# Editing a nanobody against a Pedobacter glyoxalase-family protein

The target was a glyoxalase/fosfomycin resistance/dioxygenase domain-containing protein from Pedobacter.

Target sequence: MSNVIRYASVYIQNETESISFYTQYLKFTFCENVKLGVDEEWWILRKDERAETGIILIKLSTKALSKSTLILHTHDCILAYCRLREAGATELSTPLYSSLGLSFSFYDPNGNKIMLLEERKYNDLEI

Starting nanobody, numbered sequentially along the chain: DVQLVESGGGLVQAGGSLGLSCAASGTIFSYYTMGWYRQAPGKQREMVATSNSKGITFYADSAKGRFTISRDNAKNTVYLQMNSLKPEDTAVYYCNYDDPDDDDGFVFYWGQGTQVTVSS

Co-folded model of the target and the binder:
């Protein structure tokens, strides 16, 4: 039996602004709000109700200063870049290759970094 | 392709009510998320309300307590009931749905929009 990543999490300041970002630009869906005592509240987002993974937006009673990076898969990095520009997303980095593949980044309203990665296939490298 | 047609917009006085509908042509699977967005002149499009397949809703702060999203899967239609309208609600209202099986990941299906104008 192996562990798998179930959720990635990021800190947020305002749930309306943050949920609007992740739904509008990244096609996540709000699924559940969970209160963990008086100090911490979660908004759980998944791609749909069938998805086994997702993200948790964490709001703390005190302002969180920590920023995270989320790395998300895309089948077509250049198309995703163009579509996000057409949708009005700003501060998009230039798509660049690395050993992992083609990627670019932008930021959510809380300063968390979102990277979209089109992974490199081994077969593509040999030709 | 699925086509979306918004209707029900118009001119209404402040404090009034308006019901929007969005009819979809084609197949809408029950697991799709449906939503309403709006865009005022010179502003970016903003979320108003969303409804997932289980009826769990999220409302923008500007809409809470005044607007209600609902859906009728048998008619492939999503609704937005808007009450206590304010001049600040003046915008073009768009419905959308999200197909989670779409490989492009960022293609939203949008309608042409319906104009709502709230006079003071």
């Amino acid at each position: 039996m192996s562990n798998v990543i179930r959720y990635a999490s990021v800190y947020i300041q305002n749930e309306t602004e943050s949920i609007s970002f992740y739904t509008q630009y990244l096609k996540f869906t709000f699924c559940e709000n969970v209160k963990l005592g008086v100090d911490e509240e979660w908004w759980i987002l998944r791609k749909d109700e069938r998805a086994e993974t997702g993200i948790i937006l964490i709001k703390l009673s005190t302002k969180a200063l920590s920023k995270s990076t989320l790395i998300l898969h895309t089948h077509d990095c250049i198309l995703a870049y163009c579509r996000l520009r057409e949708a009005g997303a700003t501060e998009l980095s230039t798509p660049l290759y690395s050993s992992l593949g083609l990627s670019f980044s932008f930021y959510d309203p809380n300063g968390n970094k979102i990277m979209l990665l089109e992974e490199r296939k081994y077969n593509d490298l040999e030709i | 392709d699925v086509q979306l047609v918004e209707s029900g917009g118009g001119l209404v006085q402040a404090g009034g009510s308006l019901g929007l509908s969005c009819a979809a042509s084609g197949t809408i699977f029950s697991y799709y998320t449906m939503g309403w967005y709006r865009q005022a002149p010179g502003k970016q499009r903003e979320m108003v309300a969303t409804s997932n397949s289980k009826g769990i809703t999220f409302y923008a702060d500007s809409a809470k307590g005044r607007f209600t999203i609902s859906r009728d899967n048998a008619k492939n239609t999503v609704y937005l009931q808007m009450n206590s309208l304010k001049p600040e609600d003046t915008a073009v209202y768009y419905c959308n749905y999200d197909d989670p099986d779409d490989d492009d990941g960022f293609v939203f299906y949008w309608g042409q929009g319906t104009q709502v104008t709230v006079s003071s």

All structures and binding effects here were computed rather than measured, and may be mistaken.

## K54D

Binder Lys54 in CDR2, which rested against target Glu49, became aspartate. When K54D was put into the binder, predicted affinity for the target fell sharply. The mutant could not be placed reliably on the target. A negative charge beside Glu49 probably caused repulsion where lysine had been complementary. The starting design remained the template, the best design so far and the basis for the next mutant.

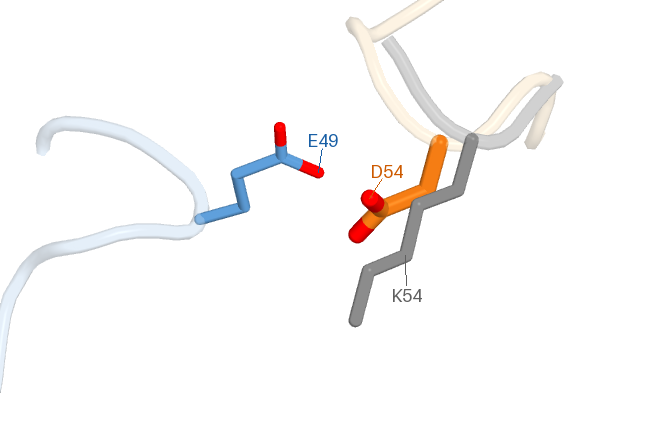
K54D overlaid on the template's pose, with the old side chain gray, the new one orange and target Glu49 blue. In every panel, a dashed line is a polar contact in that particular model; the description keeps to bonds found in a majority of the models.

## T33F and N52L

Binder Thr33 in CDR1 had touched and hydrogen-bonded to target Thr29, while Asn52 in CDR2 bonded to the backbone of target Phe30. Should the binder carry T33F and N52L, the prediction ran, its affinity would drop steeply. No dependable complex emerged. Neither new side chain can form those hydrogen bonds, a plausible cause, though the edits were not tested apart. Both were discarded.

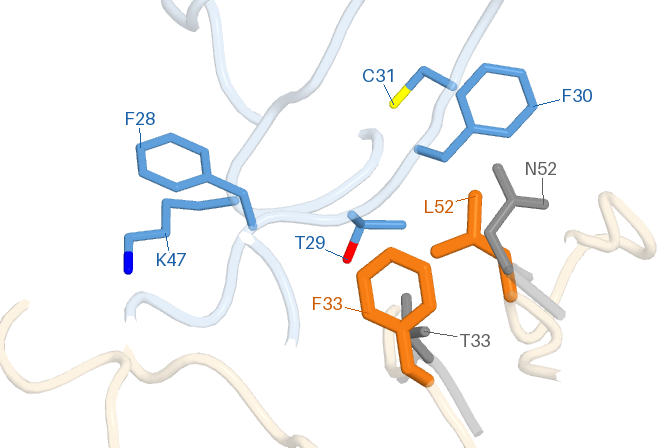
T33F and N52L overlaid on the template's pose, near target Thr29, Phe30 and Cys31.

## Y31P and P100S

Binder Tyr31 in CDR1 had leaned on target Arg50, and Pro100 in CDR3 on target Asp48. Y31P with P100S left the nanobody a stronger predicted binder.

Pro31 lay along target Asp48, Glu49 and Arg50, and Ser100 added a hydrogen bond to its contact with Asp48. Among the shifts elsewhere, binder Asp102 gained a salt bridge to target Lys47, while binder Asp101 lost one to Arg50. A closer fit to this charged target loop may have explained the gain, but neither edit could be credited alone. This mutant became the template.

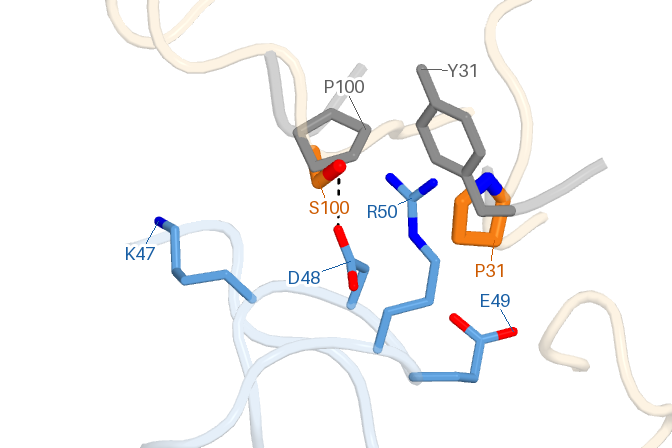
Y31P and P100S beside target Lys47, Asp48, Glu49 and Arg50.

## S100T and F108D

In CDR3, Ser100 had hydrogen-bonded to target Asp48, and Phe108 had sat against target Tyr25 and Lys27. When S100T and F108D went into the binder, modelled affinity fell a long way. There was no trustworthy pose to inspect. Threonine's extra methyl group might have crowded Asp48, or the aromatic ring might have been needed in this version of the loop; the pair left that open. The template was kept.

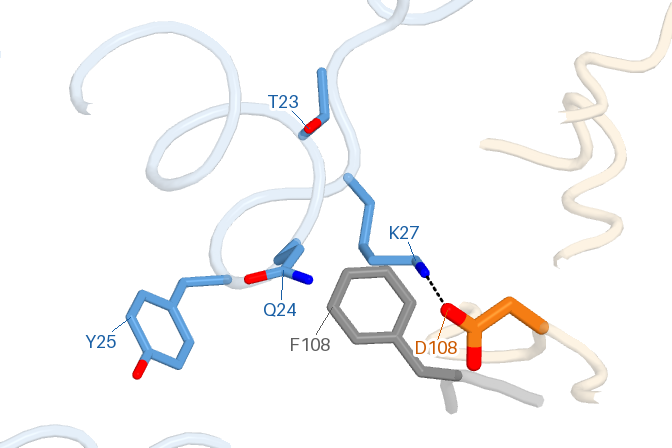
F108D with target Thr23, Gln24, Tyr25 and Lys27.

## S53P

Ser53 in CDR2 had hydrogen-bonded to target Glu49 through both its backbone and its side chain. Were the binder to carry S53P, its affinity was expected to be far lower. The mutant found no convincing position on the target. Proline lacks both a hydroxyl and a backbone NH, and it restricts loop shape, so it probably disrupted the hold on Glu49. Ser53 stayed.

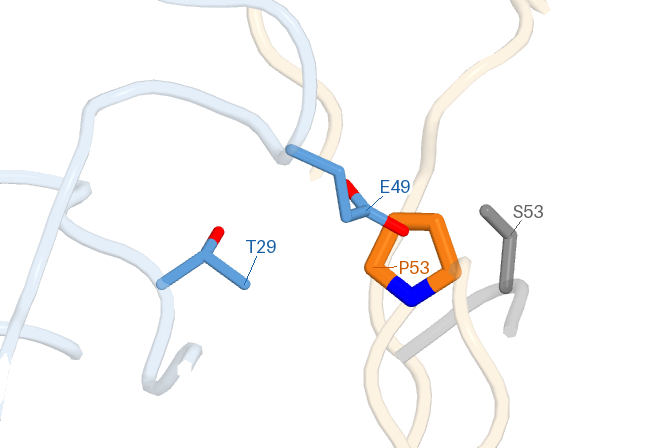
S53P laid onto the template's pose, with target Thr29 and Glu49.

## D102E

Asp102 in CDR3, salt-bridged to target Lys47, was lengthened to glutamate. D102E left the nanobody a much weaker binder in the prediction, without a well-defined complex. Since the charge was unchanged, the extra methylene may have upset the bridge or the shape of CDR3, but no contacts were available to confirm this. The edit was dropped.

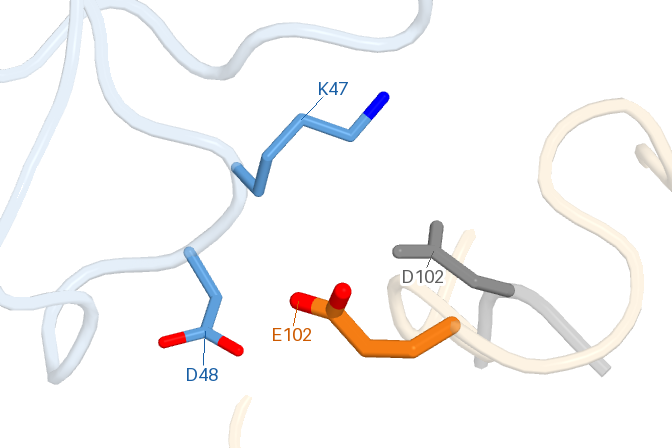
D102E near target Lys47 and Asp48.

## P31T and F58H

Binder Pro31 had lain along target Asp48 to Arg50. Phe58 in CDR2 had covered target Glu15, Thr16 and Ile19 on a helix, and Phe30 and Trp43 on strands. When P31T and F58H were introduced, computed affinity fell heavily, and the binding mode became uncertain. The smaller, more polar histidine may have suited this largely hydrophobic patch poorly, although losing proline's rigidity could also have mattered. Neither edit was retained.

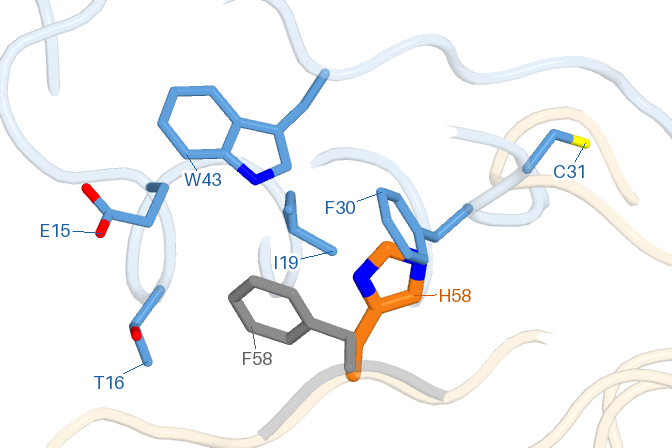
F58H superimposed on the template's pose, among target Glu15, Thr16, Ile19, Phe30 and Trp43.

## F58M, D102E and V107Y

Binder Phe58 had occupied the patch around target Ile19 and Phe30. In CDR3, Asp102 had paired with target Lys47, and the Val107 backbone had hydrogen-bonded to target Lys27. Should the binder carry all three edits, its affinity was predicted to fall greatly. No reliable pose was obtained. D102E alone had already caused a similar loss, so the mutant said little about Met58 or Tyr107. The template was unchanged.

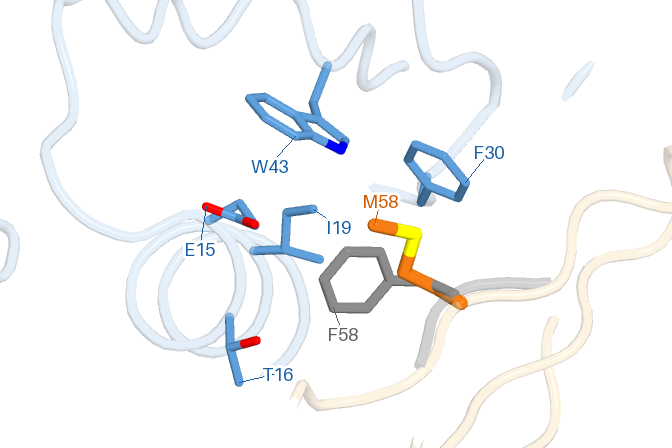
F58M overlaid on the template's pose, with target Glu15, Thr16, Ile19, Phe30 and Trp43.

## T57F

Thr57 in CDR2 had only grazed target Phe30. T57F left the nanobody a far weaker modelled binder, with no credible placement on the target. The contacts did not explain this. One possibility was that the bulky ring disturbed its binder neighbours, Ile56 and Phe58, which both lay against Phe30. Thr57 was kept.

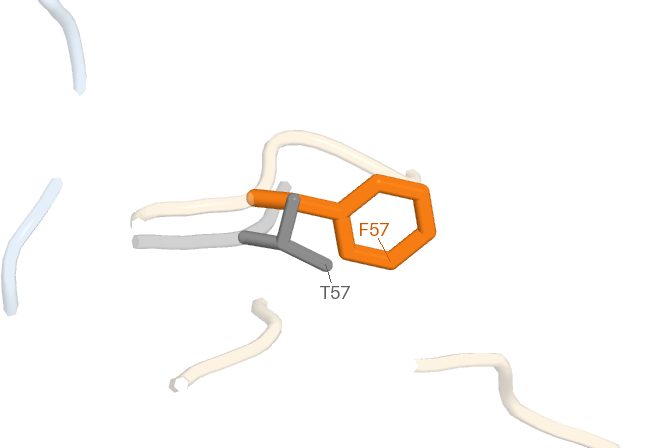
T57F, with no target residue near enough to be drawn.

## D98Y

Asp98 in CDR3 had rested on target Lys27 and formed a salt bridge with it. When D98Y was put into the binder, predicted affinity rose.

Tyr98 gave up the salt bridge but still lay against Lys27, and it hydrogen-bonded to the backbone of target Phe28. A backbone hydrogen bond to Lys27 also passed from binder Val107 to Asp99. The ring probably offered a broad surface to lysine's aliphatic stem while reaching a backbone partner that aspartate had not. This mutant became the template.

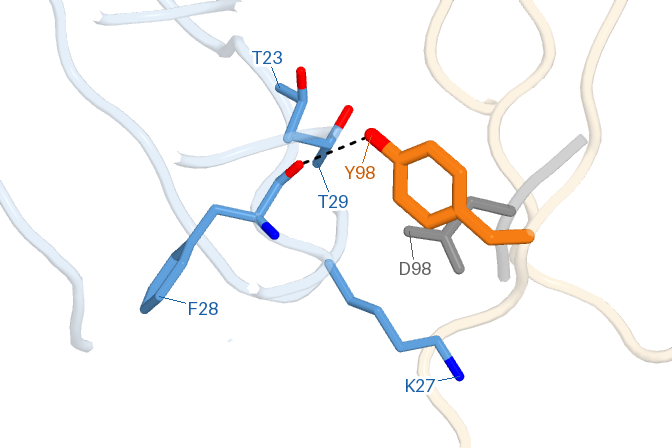
D98Y with target Thr23, Lys27, Phe28 and Thr29.

## Y98E

Binder Tyr98, touching target Lys27 and bonded to the Phe28 backbone, became glutamate. Were the binder to carry Y98E, its computed affinity would fall sharply. The complex could not be modelled with confidence. Restoring a negative charge near Lys27 apparently did not replace the ring and its hydrogen bond, suggesting that shape counted for more than charge here. Tyr98 stayed.

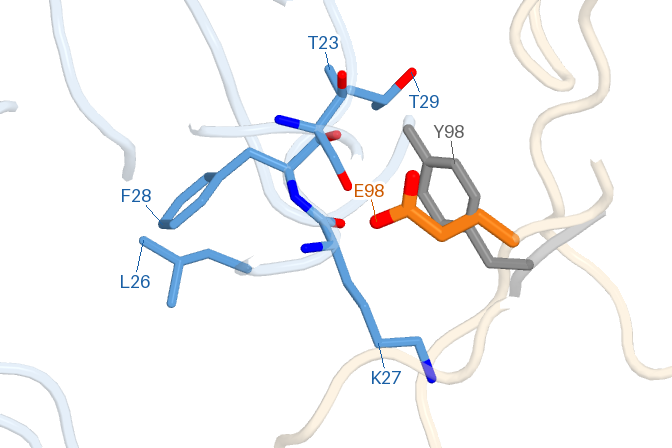
Y98E laid onto the template's pose, near target Lys27, Phe28 and Thr29.

## F106E

Phe106 in CDR3 had nestled among target Leu26, Lys27, Ala80 and Leu116. F106E left the nanobody a weaker predicted binder. Glu106 merely brushed target Tyr25, Leu26, Lys27 and Thr74, and new contacts from binder Val107 to target Lys27 and Arg83 did not compensate. A carboxylate is costly to bury, which probably kept it out of this mostly nonpolar site. The edit was not carried forward.

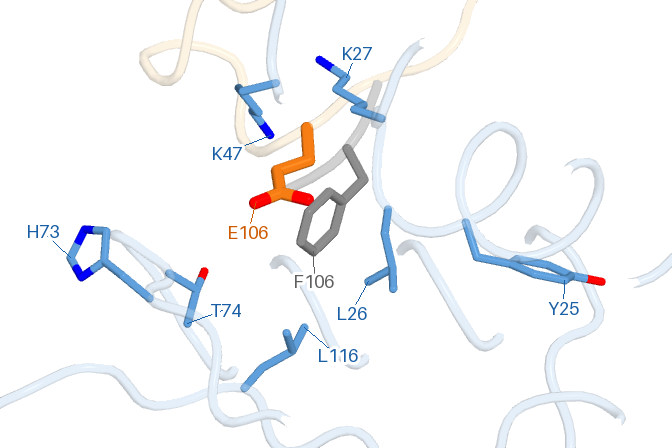
F106E among target Tyr25, Leu26, Lys27, Thr74 and Leu116.

## S53K

Binder Ser53, still hydrogen-bonded to target Glu49, became lysine. When S53K went into the binder, modelled affinity dropped steeply.

Despite its opposite charge to Glu49, Lys53 made no lasting contact with the target. Binder Pro31 lost target Asp48 and Arg50, while binder Tyr32 picked up target Thr29, Asp48 and Glu49. Together with S53P, this suggested that the position needed a small hydrogen-bonding residue. The template was kept.

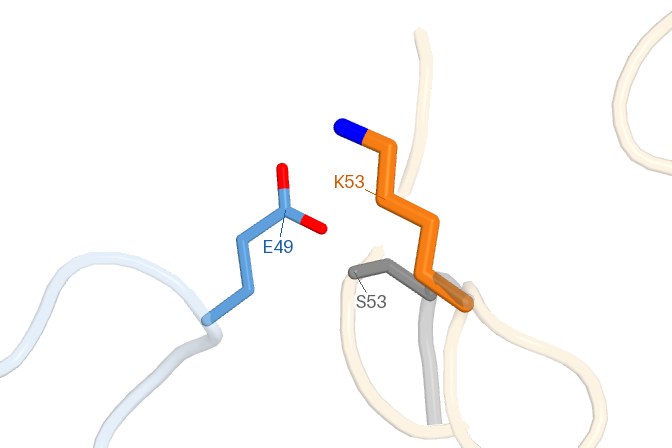
S53K and target Glu49.

## D101S, G105I and F108D

All three edits lay in CDR3. The Asp101 backbone had hydrogen-bonded to target Lys27, Gly105 had scarcely reached target Leu79 and Arg83, and Phe108 had covered target Thr23, Gln24, Tyr25 and Lys27. Should the binder carry D101S, G105I and F108D, its affinity was expected to rise.

Ser101 had no persistent target partner. Ile105 settled against target His75, Asp76, Leu79 and Ala80, and Asp108 formed a salt bridge with Lys27. Added hydrophobic contact and a new charge pair were plausible reasons, although no edit was isolated. F108D had earlier accompanied a large predicted loss alongside S100T, so either threonine caused that loss or the surrounding sequence mattered. This mutant became the template.

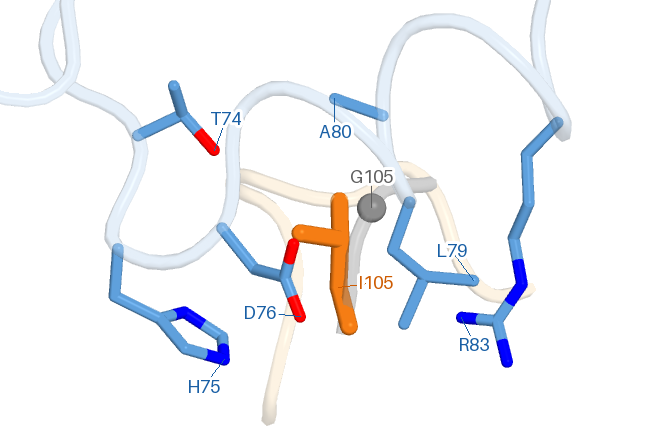
G105I with target His75, Asp76, Leu79, Ala80 and Arg83.

## K54R and Y59F

In CDR2, Lys54 had touched target Glu49 and hydrogen-bonded to it through the binder backbone, while Tyr59 only skimmed target Thr16. K54R with Y59F left the nanobody about as good a binder in the prediction. Arg54 kept both interactions, and Phe59 remained peripheral. Unlike aspartate, arginine preserved a long, positive side chain beside Glu49, which probably made it tolerable. The edits were not adopted.

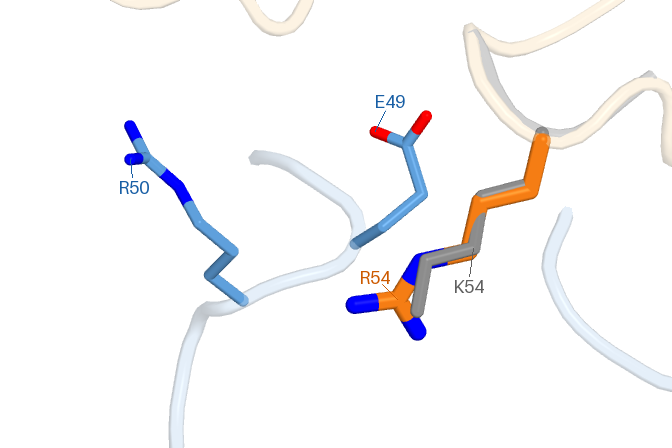
K54R beside target Glu49 and Arg50.

## The design with Y31P, D98Y, P100S, D101S, G105I and F108D

The best design overall carried these six edits. It had a confidently modelled interface and was predicted to bind far better than the starting nanobody.

Final sequence: DVQLVESGGGLVQAGGSLGLSCAASGTIFSPYTMGWYRQAPGKQREMVATSNSKGITFYADSAKGRFTISRDNAKNTVYLQMNSLKPEDTAVYYCNYYDSSDDDIFVDYWGQGTQVTVSS

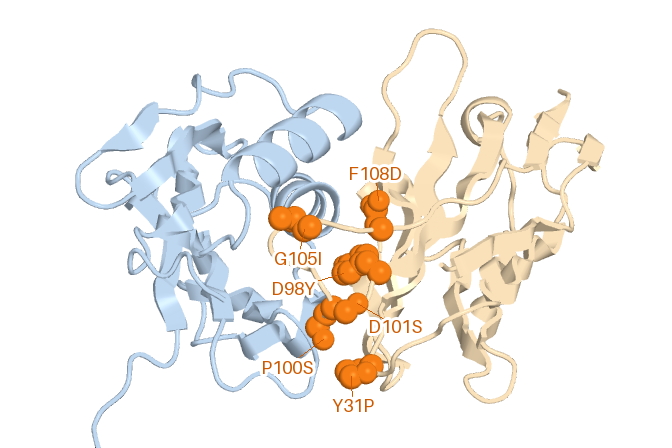
The whole final complex, with the target pale blue, the binder pale orange and side chains that differ from the start as orange spheres.

## What the predictions favored

The predictions favored hydrophobic binder side chains at three sites: Phe58 against target Ile19 and Phe30, Phe106 among target Leu26, Ala80, Leu84 and Leu116, and Ile105 against target Leu79 and Ala80. Only position 106 was tested alone. Around target Lys27, the preferred arrangement was binder Tyr98, bonded to the target Phe28 backbone, with binder Asp108 supplying the salt bridge.

Along the target loop from Lys47 to Arg50, the favored binder had proline at 31, a small serine at 53 and lysine or arginine at 54. It also retained hydrogen bonds from Thr33 and Asn52 to target Thr29 and Phe30. Binder Ser100 and Asp102 remained, though neither made a notable contact in the final complex.

The single edits argued against an acid at binder position 54 or 106, glutamate at 98 or 102, proline or lysine at 53, and a bulky ring at 57. Opposite charge alone was a poor guide to predicted affinity, probably because the side chain's length and shape also had to fit.